# Side-chain swaps in a minibinder for a Sulfurimonas Nudix protein

The target is a Nudix hydrolase domain-containing protein from Sulfurimonas.

Target sequence: MDKFVVGFAFTEDGNSVLLIKKNRPEWQAGCLNGVGGKIEGGETPDQAMIRECLEETGLYLDWSCRGLMKGKNNDGAIFQCHIFYAHDNGIENFQQMEDEILNIYPTNLLWMREKVDNLRFLIPYGCHNDSKPFMTLTY

Starting binder sequence: MSEEQEKQLKELREMLKEYLSEEQLDEFEESVRENGLKSSLKKLAKIFAKAPPEEFRARAEIIVSLAQQ

Computed backbone of the complex, before any changes:
């Protein structure tokens, strides 16, 4: 089973979000997604989320786990992805740490963007920093 | 190797010696020489992610500071 994390970091008012233009894996190439990656051996999901954020953005953020994605990949392999949210105006201080390009996007203009399909659910769910039910997506 | 680069590496080693083993320090310094500081911060992030929780913020802030240089 492959285990992943993905994180969506917003400004405190929820009006802007930090996203990465993916080069890989191939099915995401050219699409926007949150910061994230594979959970490595010996890590909790929380540790992996913080590590991926440091590696990709140079930021340390206080992540809250608010959801879980699970299902089967196109090749039949089972996956889980823990979904994290952060709200911190400090996201404007991100660094371009890797070859995949980071930017901050107005949340209300993302409909115009090439993005991983489930962001249409994940971003509206998390853009406000409020109490909300735990979200589960099954593919 | 310039004197400025060697001074930088010495300062990094002093900063990190309480967090990394001698082997990890050698490996990190080699990565900085070959790939530069920013590219090498991934190695620190992986090590620090496994640190005890009470130490995690301080170690992460080292990476944040170095990434901004």
């Amino acid at each position: 089973m492959d285990k992943f994390v993905v994180g969506f970091a917003f400004t405190e008012d929820g009006n802007s979000v930090l996203l990465i233009k993916k080069n890989r894996p191939e099915w995401q190439a050219g699409c926007l997604n949150g910061v994230g990656g594979k959970i490595e051996g010996g890590e909790t999901p929380d540790q992996a989320m913080i590590r991926e954020c440091l590696e990709e953005t140079g930021l340390y953020l206080d992540w809250s786990c608010r959801g879980l994605m699970k299902g089967k990949n196109n090749d039949g392999a089972i996956f889980q992805c823990h979904i994290f949210y952060a709200h911190d105006n400090g996201i404007e201080n991100f660094q371009q740490m890797e070859d995949e390009i980071l930017n901050i996007y107005p949340t209300n203009l993302l409909w115009m963007r090439e993005k991983v399909d489930n962001l249409r659910f994940l971003i509206p769910y998390g853009c406000h920093n409020d109490s909300k039910p735990f979200m589960t997506l099954t593919y | 190797m310039s004197e400025e680069q060697e001074k930088q590496l010495k300062e990094l080693r002093e900063m990190l010696k309480e967090y990394l083993s001698e082997e990890q320090l050698d490996e990190f310094e080699e990565s900085v020489r070959e790939n530069g500081l920013k590219s090498s911060l991934k190695k620190l992030a992986k090590i620090f992610a496994k640190a005890p929780p009470e130490e995690f913020r301080a170690r992460a802030e080292i990476i944040v500071s170095l990434a901004q240089q």

However plausible they look, all structures and binding effects here are computed predictions, not measurements.

## Step 1: K42M+K50L

Problem: In binder helix 3, K42 lies against target E55 and forms a salt bridge with target E98, while K50 hydrogen-bonds to the backbone of target G41. For binding, is K42M+K50L an upgrade or a downgrade?

Solution: A large predicted downgrade, so the starting design remains the parent sequence. No reliable binding pose emerges. Losing positive charge beside an acidic surface may be responsible, but neither swap is tested alone.

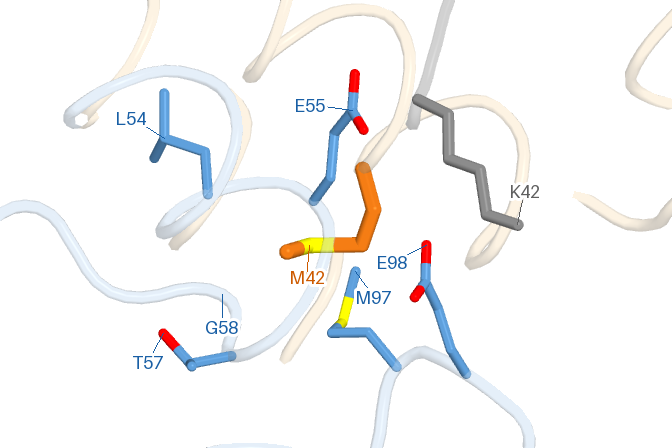
K42M laid onto the parent's pose, with the old side chain gray, the new one orange and target residues, including E55, M97 and E98, blue. Here and below, any dashes link polar atoms that lie close in one sampled model; the text counts only contacts that most of the models share.

## Step 2: A49G

Problem: Binder A49, in helix 3, rests on target R51 and makes a backbone hydrogen bond to target Q47. Is binding worse or better with A49G?

Solution: Far worse, by prediction, and the binder cannot be placed with confidence. Glycine removes a methyl group and loosens the backbone, probably weakening both packing and helix.

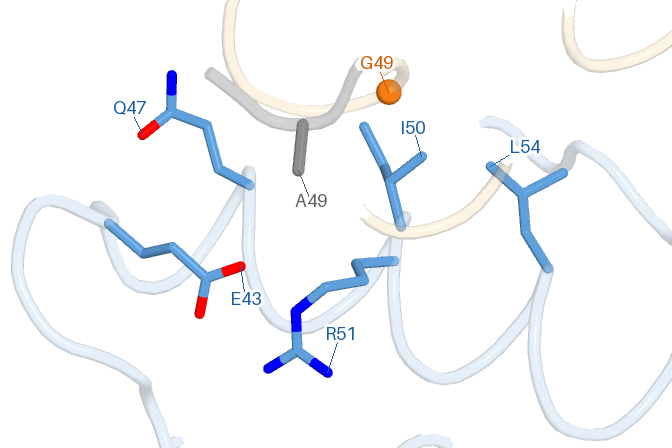
A49G laid onto the parent's pose, with target E43, Q47 and R51.

## Step 3: E61Q

Problem: Binder E61, in helix 4, has no lasting target contact. Can you tell me whether E61Q loses or gains affinity relative to the parent sequence?

Solution: It gains predicted affinity and becomes the parent sequence. Q61 only grazes target Y60, but binder A51 adds a backbone hydrogen bond to target Q47, and binder F56 meets target R51. Removing a negative charge may suit this acidic site.

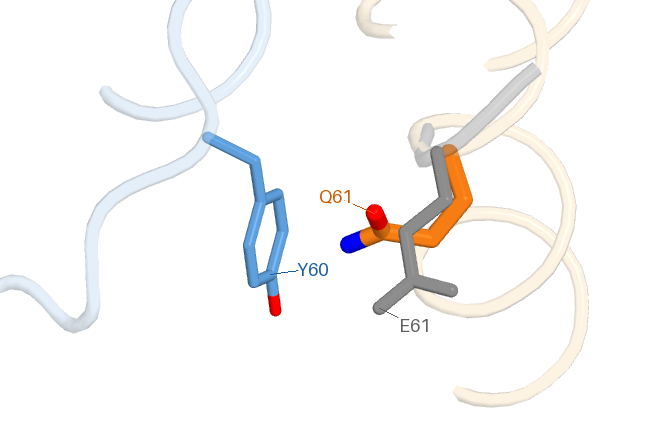
E61Q beside target Y60.

## Step 4: A49K+R57Y

Problem: Binder A49 touches target E43 and R51 and bonds to target Q47. In helix 4, binder R57 leans on and hydrogen-bonds to target Y60. Is A49K+R57Y an upgrade or a downgrade?

Solution: A steep downgrade in predicted binding, with no dependable pose. Lysine may crowd or repel target R51, though the tyrosine could also contribute.

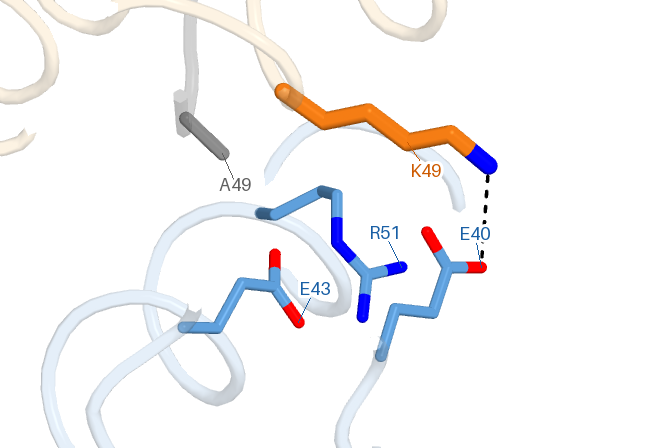
A49K with target E40, E43 and R51.

## Step 5: V64A

Problem: Binder V64, in helix 4, sits against target Y60. Is binding worse or better with V64A?

Solution: Better in the prediction, and the swap is kept. A64 touches target L59 and Y60. Binder K42 gains contact with target E98 and the M97 backbone, and binder A45 with target L54. Meanwhile, binder L41 leaves target M97, and binder F56 and A60 leave target L54. The smaller side chain seems to let the helices settle differently.

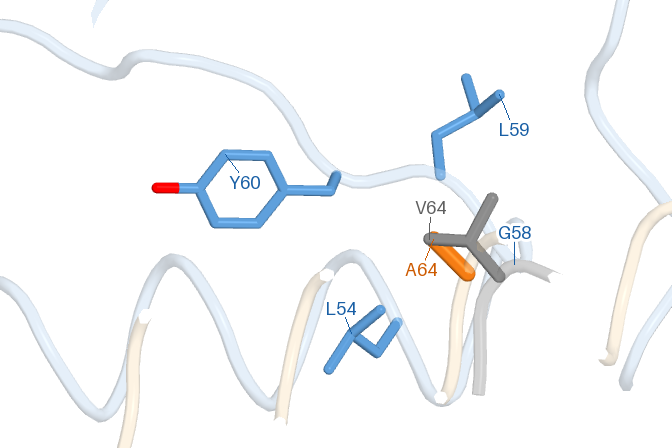
V64A with target L54, L59 and Y60.

## Step 6: M15Q

Problem: Binder M15, in helix 1, makes no consistent target contact. Does M15Q lose or gain affinity?

Solution: Neither gain nor loss is predicted, and the parent sequence stands. Q15 also stays off the interface. Binder R57 picks up target I50, to no evident benefit.

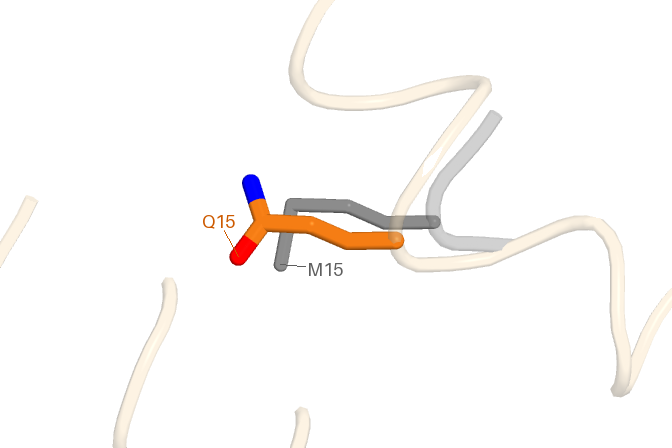
M15Q, with no target residue near enough to draw.

## Step 7: R57P

Problem: Binder R57, in helix 4, hydrogen-bonds to target Y60. Is R57P an upgrade or a downgrade?

Solution: Neither; a sideways move in predicted binding, and it is not kept. P57 merely brushes target Y60, suggesting that the hydrogen bond is dispensable. Proline may be tolerated because it sits near the start of the helix.

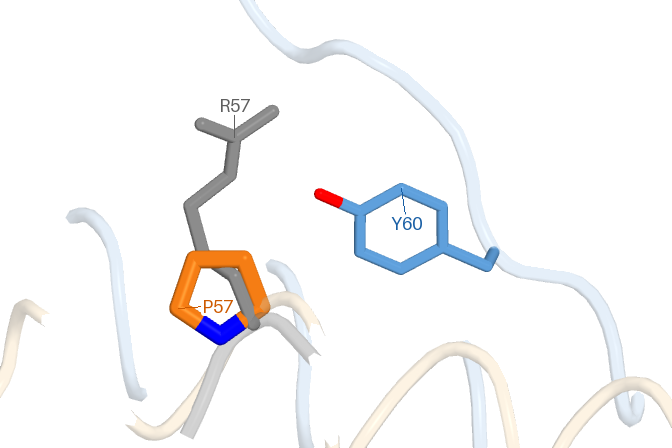
R57P beside target Y60.

## Step 8: F56S+A60M

Problem: In binder helix 4, F56 covers target Q47, I50 and R51, and A60 touches target Y60. Is binding worse or better with F56S+A60M?

Solution: Much worse, as computed. S56 has no stable contact, while M60 reaches target I50, R51, L54 and Y60. Binder K42 gains a salt bridge to target E98, and binder A64 loses target L59. Methionine apparently cannot make up for the missing ring, or its own bulk disturbs the fit.

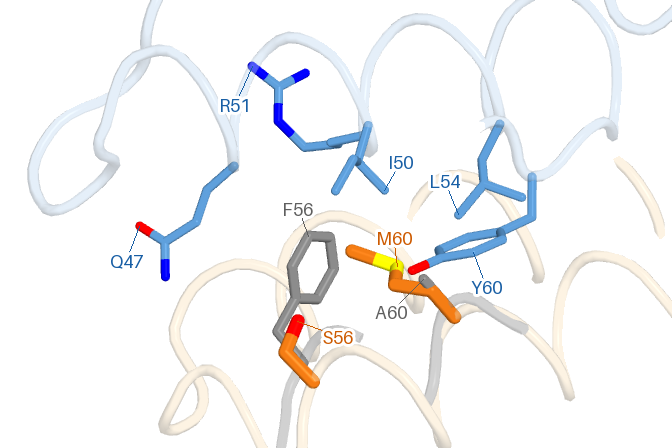
F56S+A60M with target Q47, I50, R51, L54 and Y60.

## Step 9: I62V

Problem: Binder I62 lies in helix 4 without steadily touching the target. Would you say I62V loses or gains affinity?

Solution: Predicted affinity stays about level, so I62 remains. V62 does not engage the target either, which may explain the tolerance, although binder K38 gains a hydrogen bond to the backbone of target Q96.

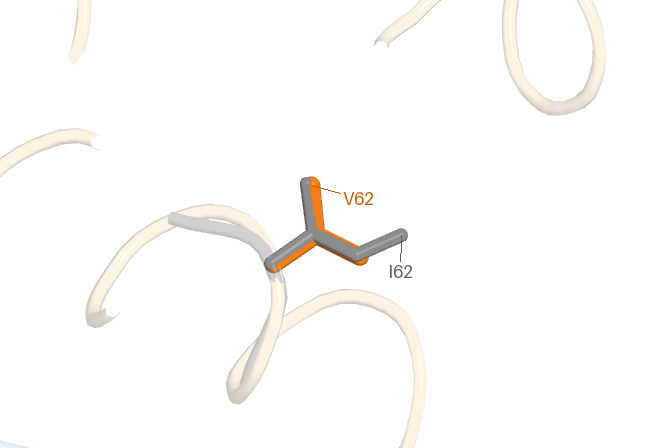
I62V, with no target residue within drawing range.

## Step 10: Q5E+A51L

Problem: Binder Q5, in helix 1, has no regular target partner, and binder A51, in a loop, makes a backbone hydrogen bond to target Q47. Is Q5E+A51L an upgrade or a downgrade?

Solution: A predicted upgrade, and both swaps enter the parent sequence. E5 stays off the interface and L51 keeps the backbone bond. Binder K38 now bonds to the backbone of target Q96, and binder K42 forms a salt bridge with target E98. Each contact also appears in an earlier variant that brings no gain, so the cause is unclear, and neither swap can claim the credit.

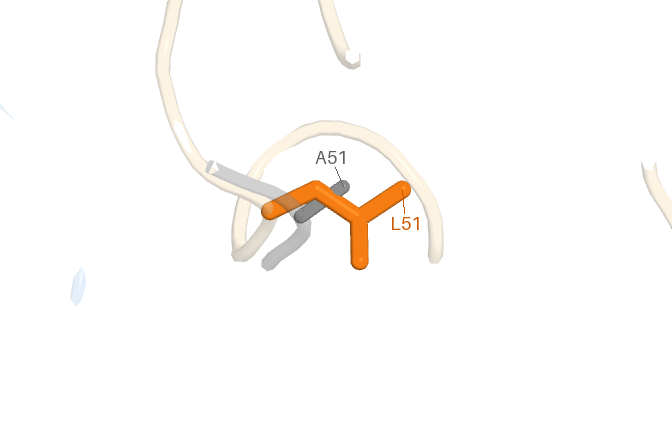
A51L, with no target residue close enough to show.

## Step 11: F56K+Q61A

Problem: Binder F56 presses on target Q47, I50 and R51, and binder Q61 now rests on target Y60. Is binding worse or better with F56K+Q61A?

Solution: Far worse in the model, which finds no convincing pose. Lysine would bring positive charge beside target I50 and R51, a plausible mismatch, but trimming Q61 may matter too.

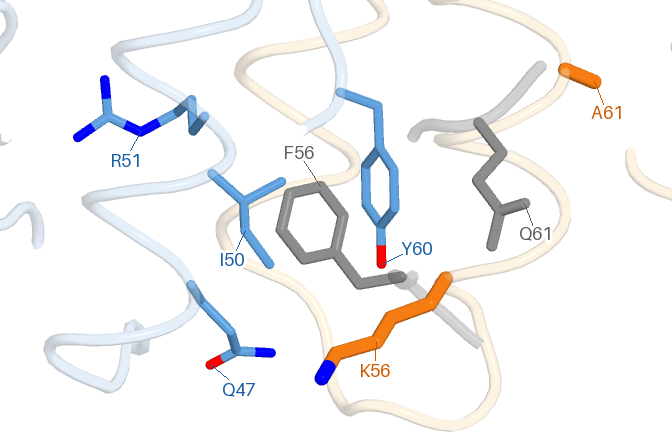
F56K+Q61A laid onto the parent's pose, with target Q47, I50, R51 and Y60.

## Step 12: E18P+Q68A

Problem: Binder E18, in a loop, has no persistent target contact, while binder Q68, in helix 4, hydrogen-bonds to the backbone of target N93. Does E18P+Q68A lose or gain affinity?

Solution: Neither, by prediction, and the pair is set aside. P18 stays off the interface, and A68 gives up the bond and just skims target Q95. A bond so near the chain's end may be worth little.

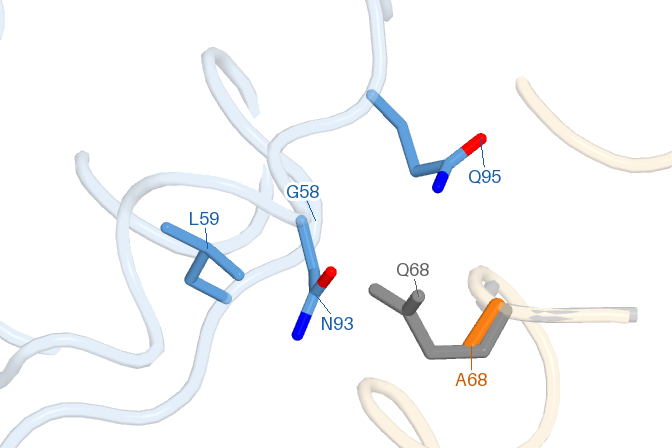
Q68A with target G58, L59, N93 and Q95.

## Step 13: Q68A

Problem: The parent sequence retains Q68 and its bond to target N93. Is Q68A alone an upgrade or a downgrade?

Solution: Neither; modelled binding moves sideways, and Q68 stays. Alanine again makes only faint contact with target Q95, supporting the idea that the bond is optional.

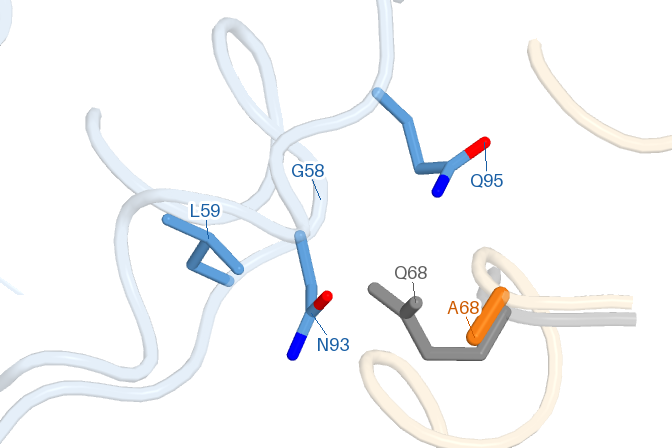
Q68A near target N93 and Q95.

## Step 14: F56W

Problem: Binder F56 lies across target Q47, I50 and R51. Is binding worse or better with F56W?

Solution: Predicted binding is worse. W56 keeps those partners, reaches target L54 and hydrogen-bonds to the backbone of target Q47. However, binder A45 loses target L54 and binder A49 loses target E43. The larger ring probably nudges helix 3 out of place.

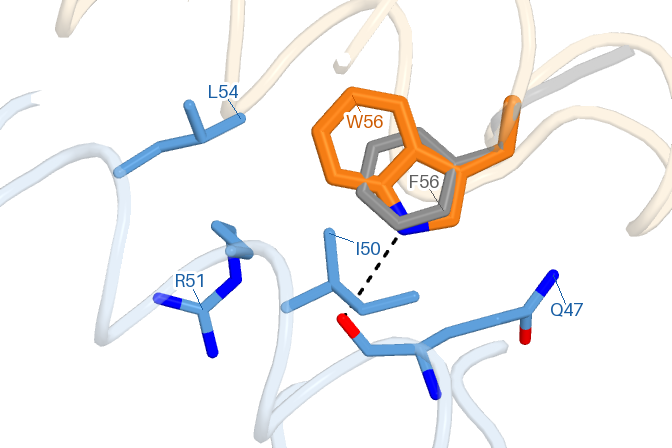
F56W with target Q47, I50, R51 and L54.

## Step 15: E18P

Problem: Binder loop residue E18 has no steady partner on the target. Can you tell me whether E18P alone loses or gains affinity?

Solution: Neither gain nor loss is computed, and the parent sequence is retained. P18 likewise finds no partner, and the loop presumably accommodates its rigidity.

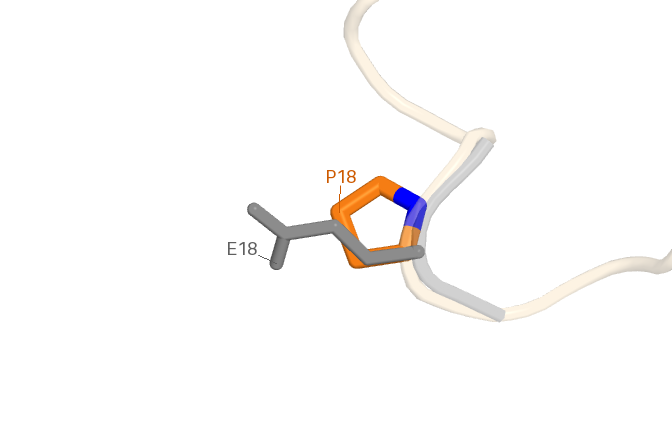
E18P, with no target residue near enough to appear.

## Step 16: K46W

Problem: Binder K46, in helix 3, forms salt bridges with target E40 and E55 while lying against the like-charged target R51. Is K46W an upgrade or a downgrade?

Solution: A large downgrade in predicted binding. W46 touches target E40 and R51 and hydrogen-bonds to target E55, but the salt bridges are gone. They likely outweigh any repulsion from the arginine.

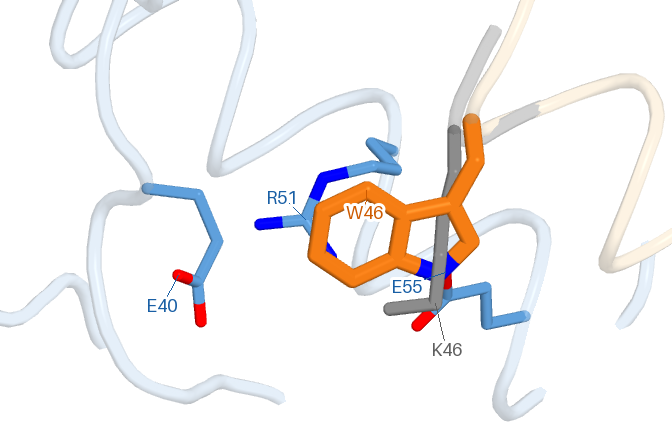
K46W with target E40, R51 and E55.

## Step 17: L51K

Problem: Binder loop residue L51 makes a backbone hydrogen bond to target Q47. Is binding worse or better with L51K?

Solution: Far worse, according to the prediction. K51 keeps the same bond, so the contacts do not explain the loss.

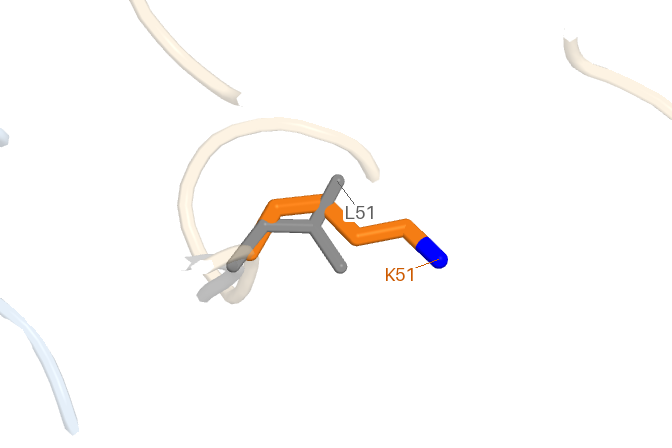
L51K, with no target residue close enough to draw.

## What this target wants from a binder

The best design carries Q5E+A51L+E61Q+V64A. It has a confidently modelled interface and is predicted to bind far better than the start.

Final binder sequence: MSEEEEKQLKELREMLKEYLSEEQLDEFEESVRENGLKSSLKKLAKIFAKLPPEEFRARAQIIASLAQQ

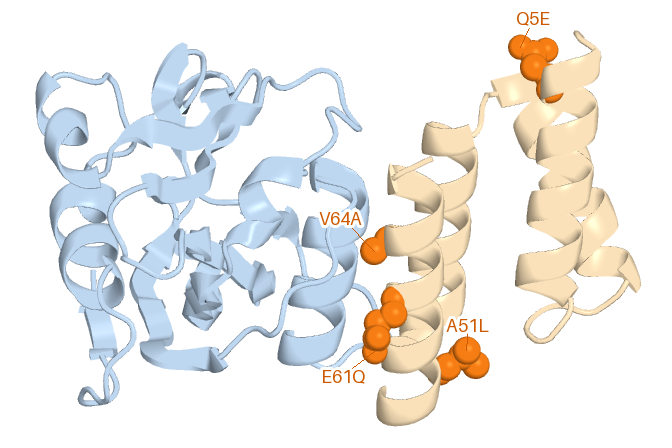
The whole final complex, with the target pale blue, the binder pale orange and the side chains of Q5E+A51L+E61Q+V64A as orange spheres.

In binder helix 3, the predictions favor lysine facing the target's acids: K46 at target E40 and E55, and probably K42 at target E98. They also prefer alanine to glycine at binder position 49, against target R51.

In binder helix 4, they favor phenylalanine at 56 over target Q47, I50 and R51, with neutral glutamine at 61 and small alanine at 64 beside target Y60. Binder A45 and I63 on target L54, and binder K38 and A67 on target M97, extend the interface but are untested. Leucine is the favored choice at loop position 51, though its benefit is never separated from that of Q5E.

Binder positions 15, 18, 57, 62 and 68 each tolerate a swap without predicted gain. The predictions argue against lysine at 51, against the paired swaps that remove F56 or enlarge A49, and against tryptophan at 46 or 56, where new contacts come at the expense of existing ones.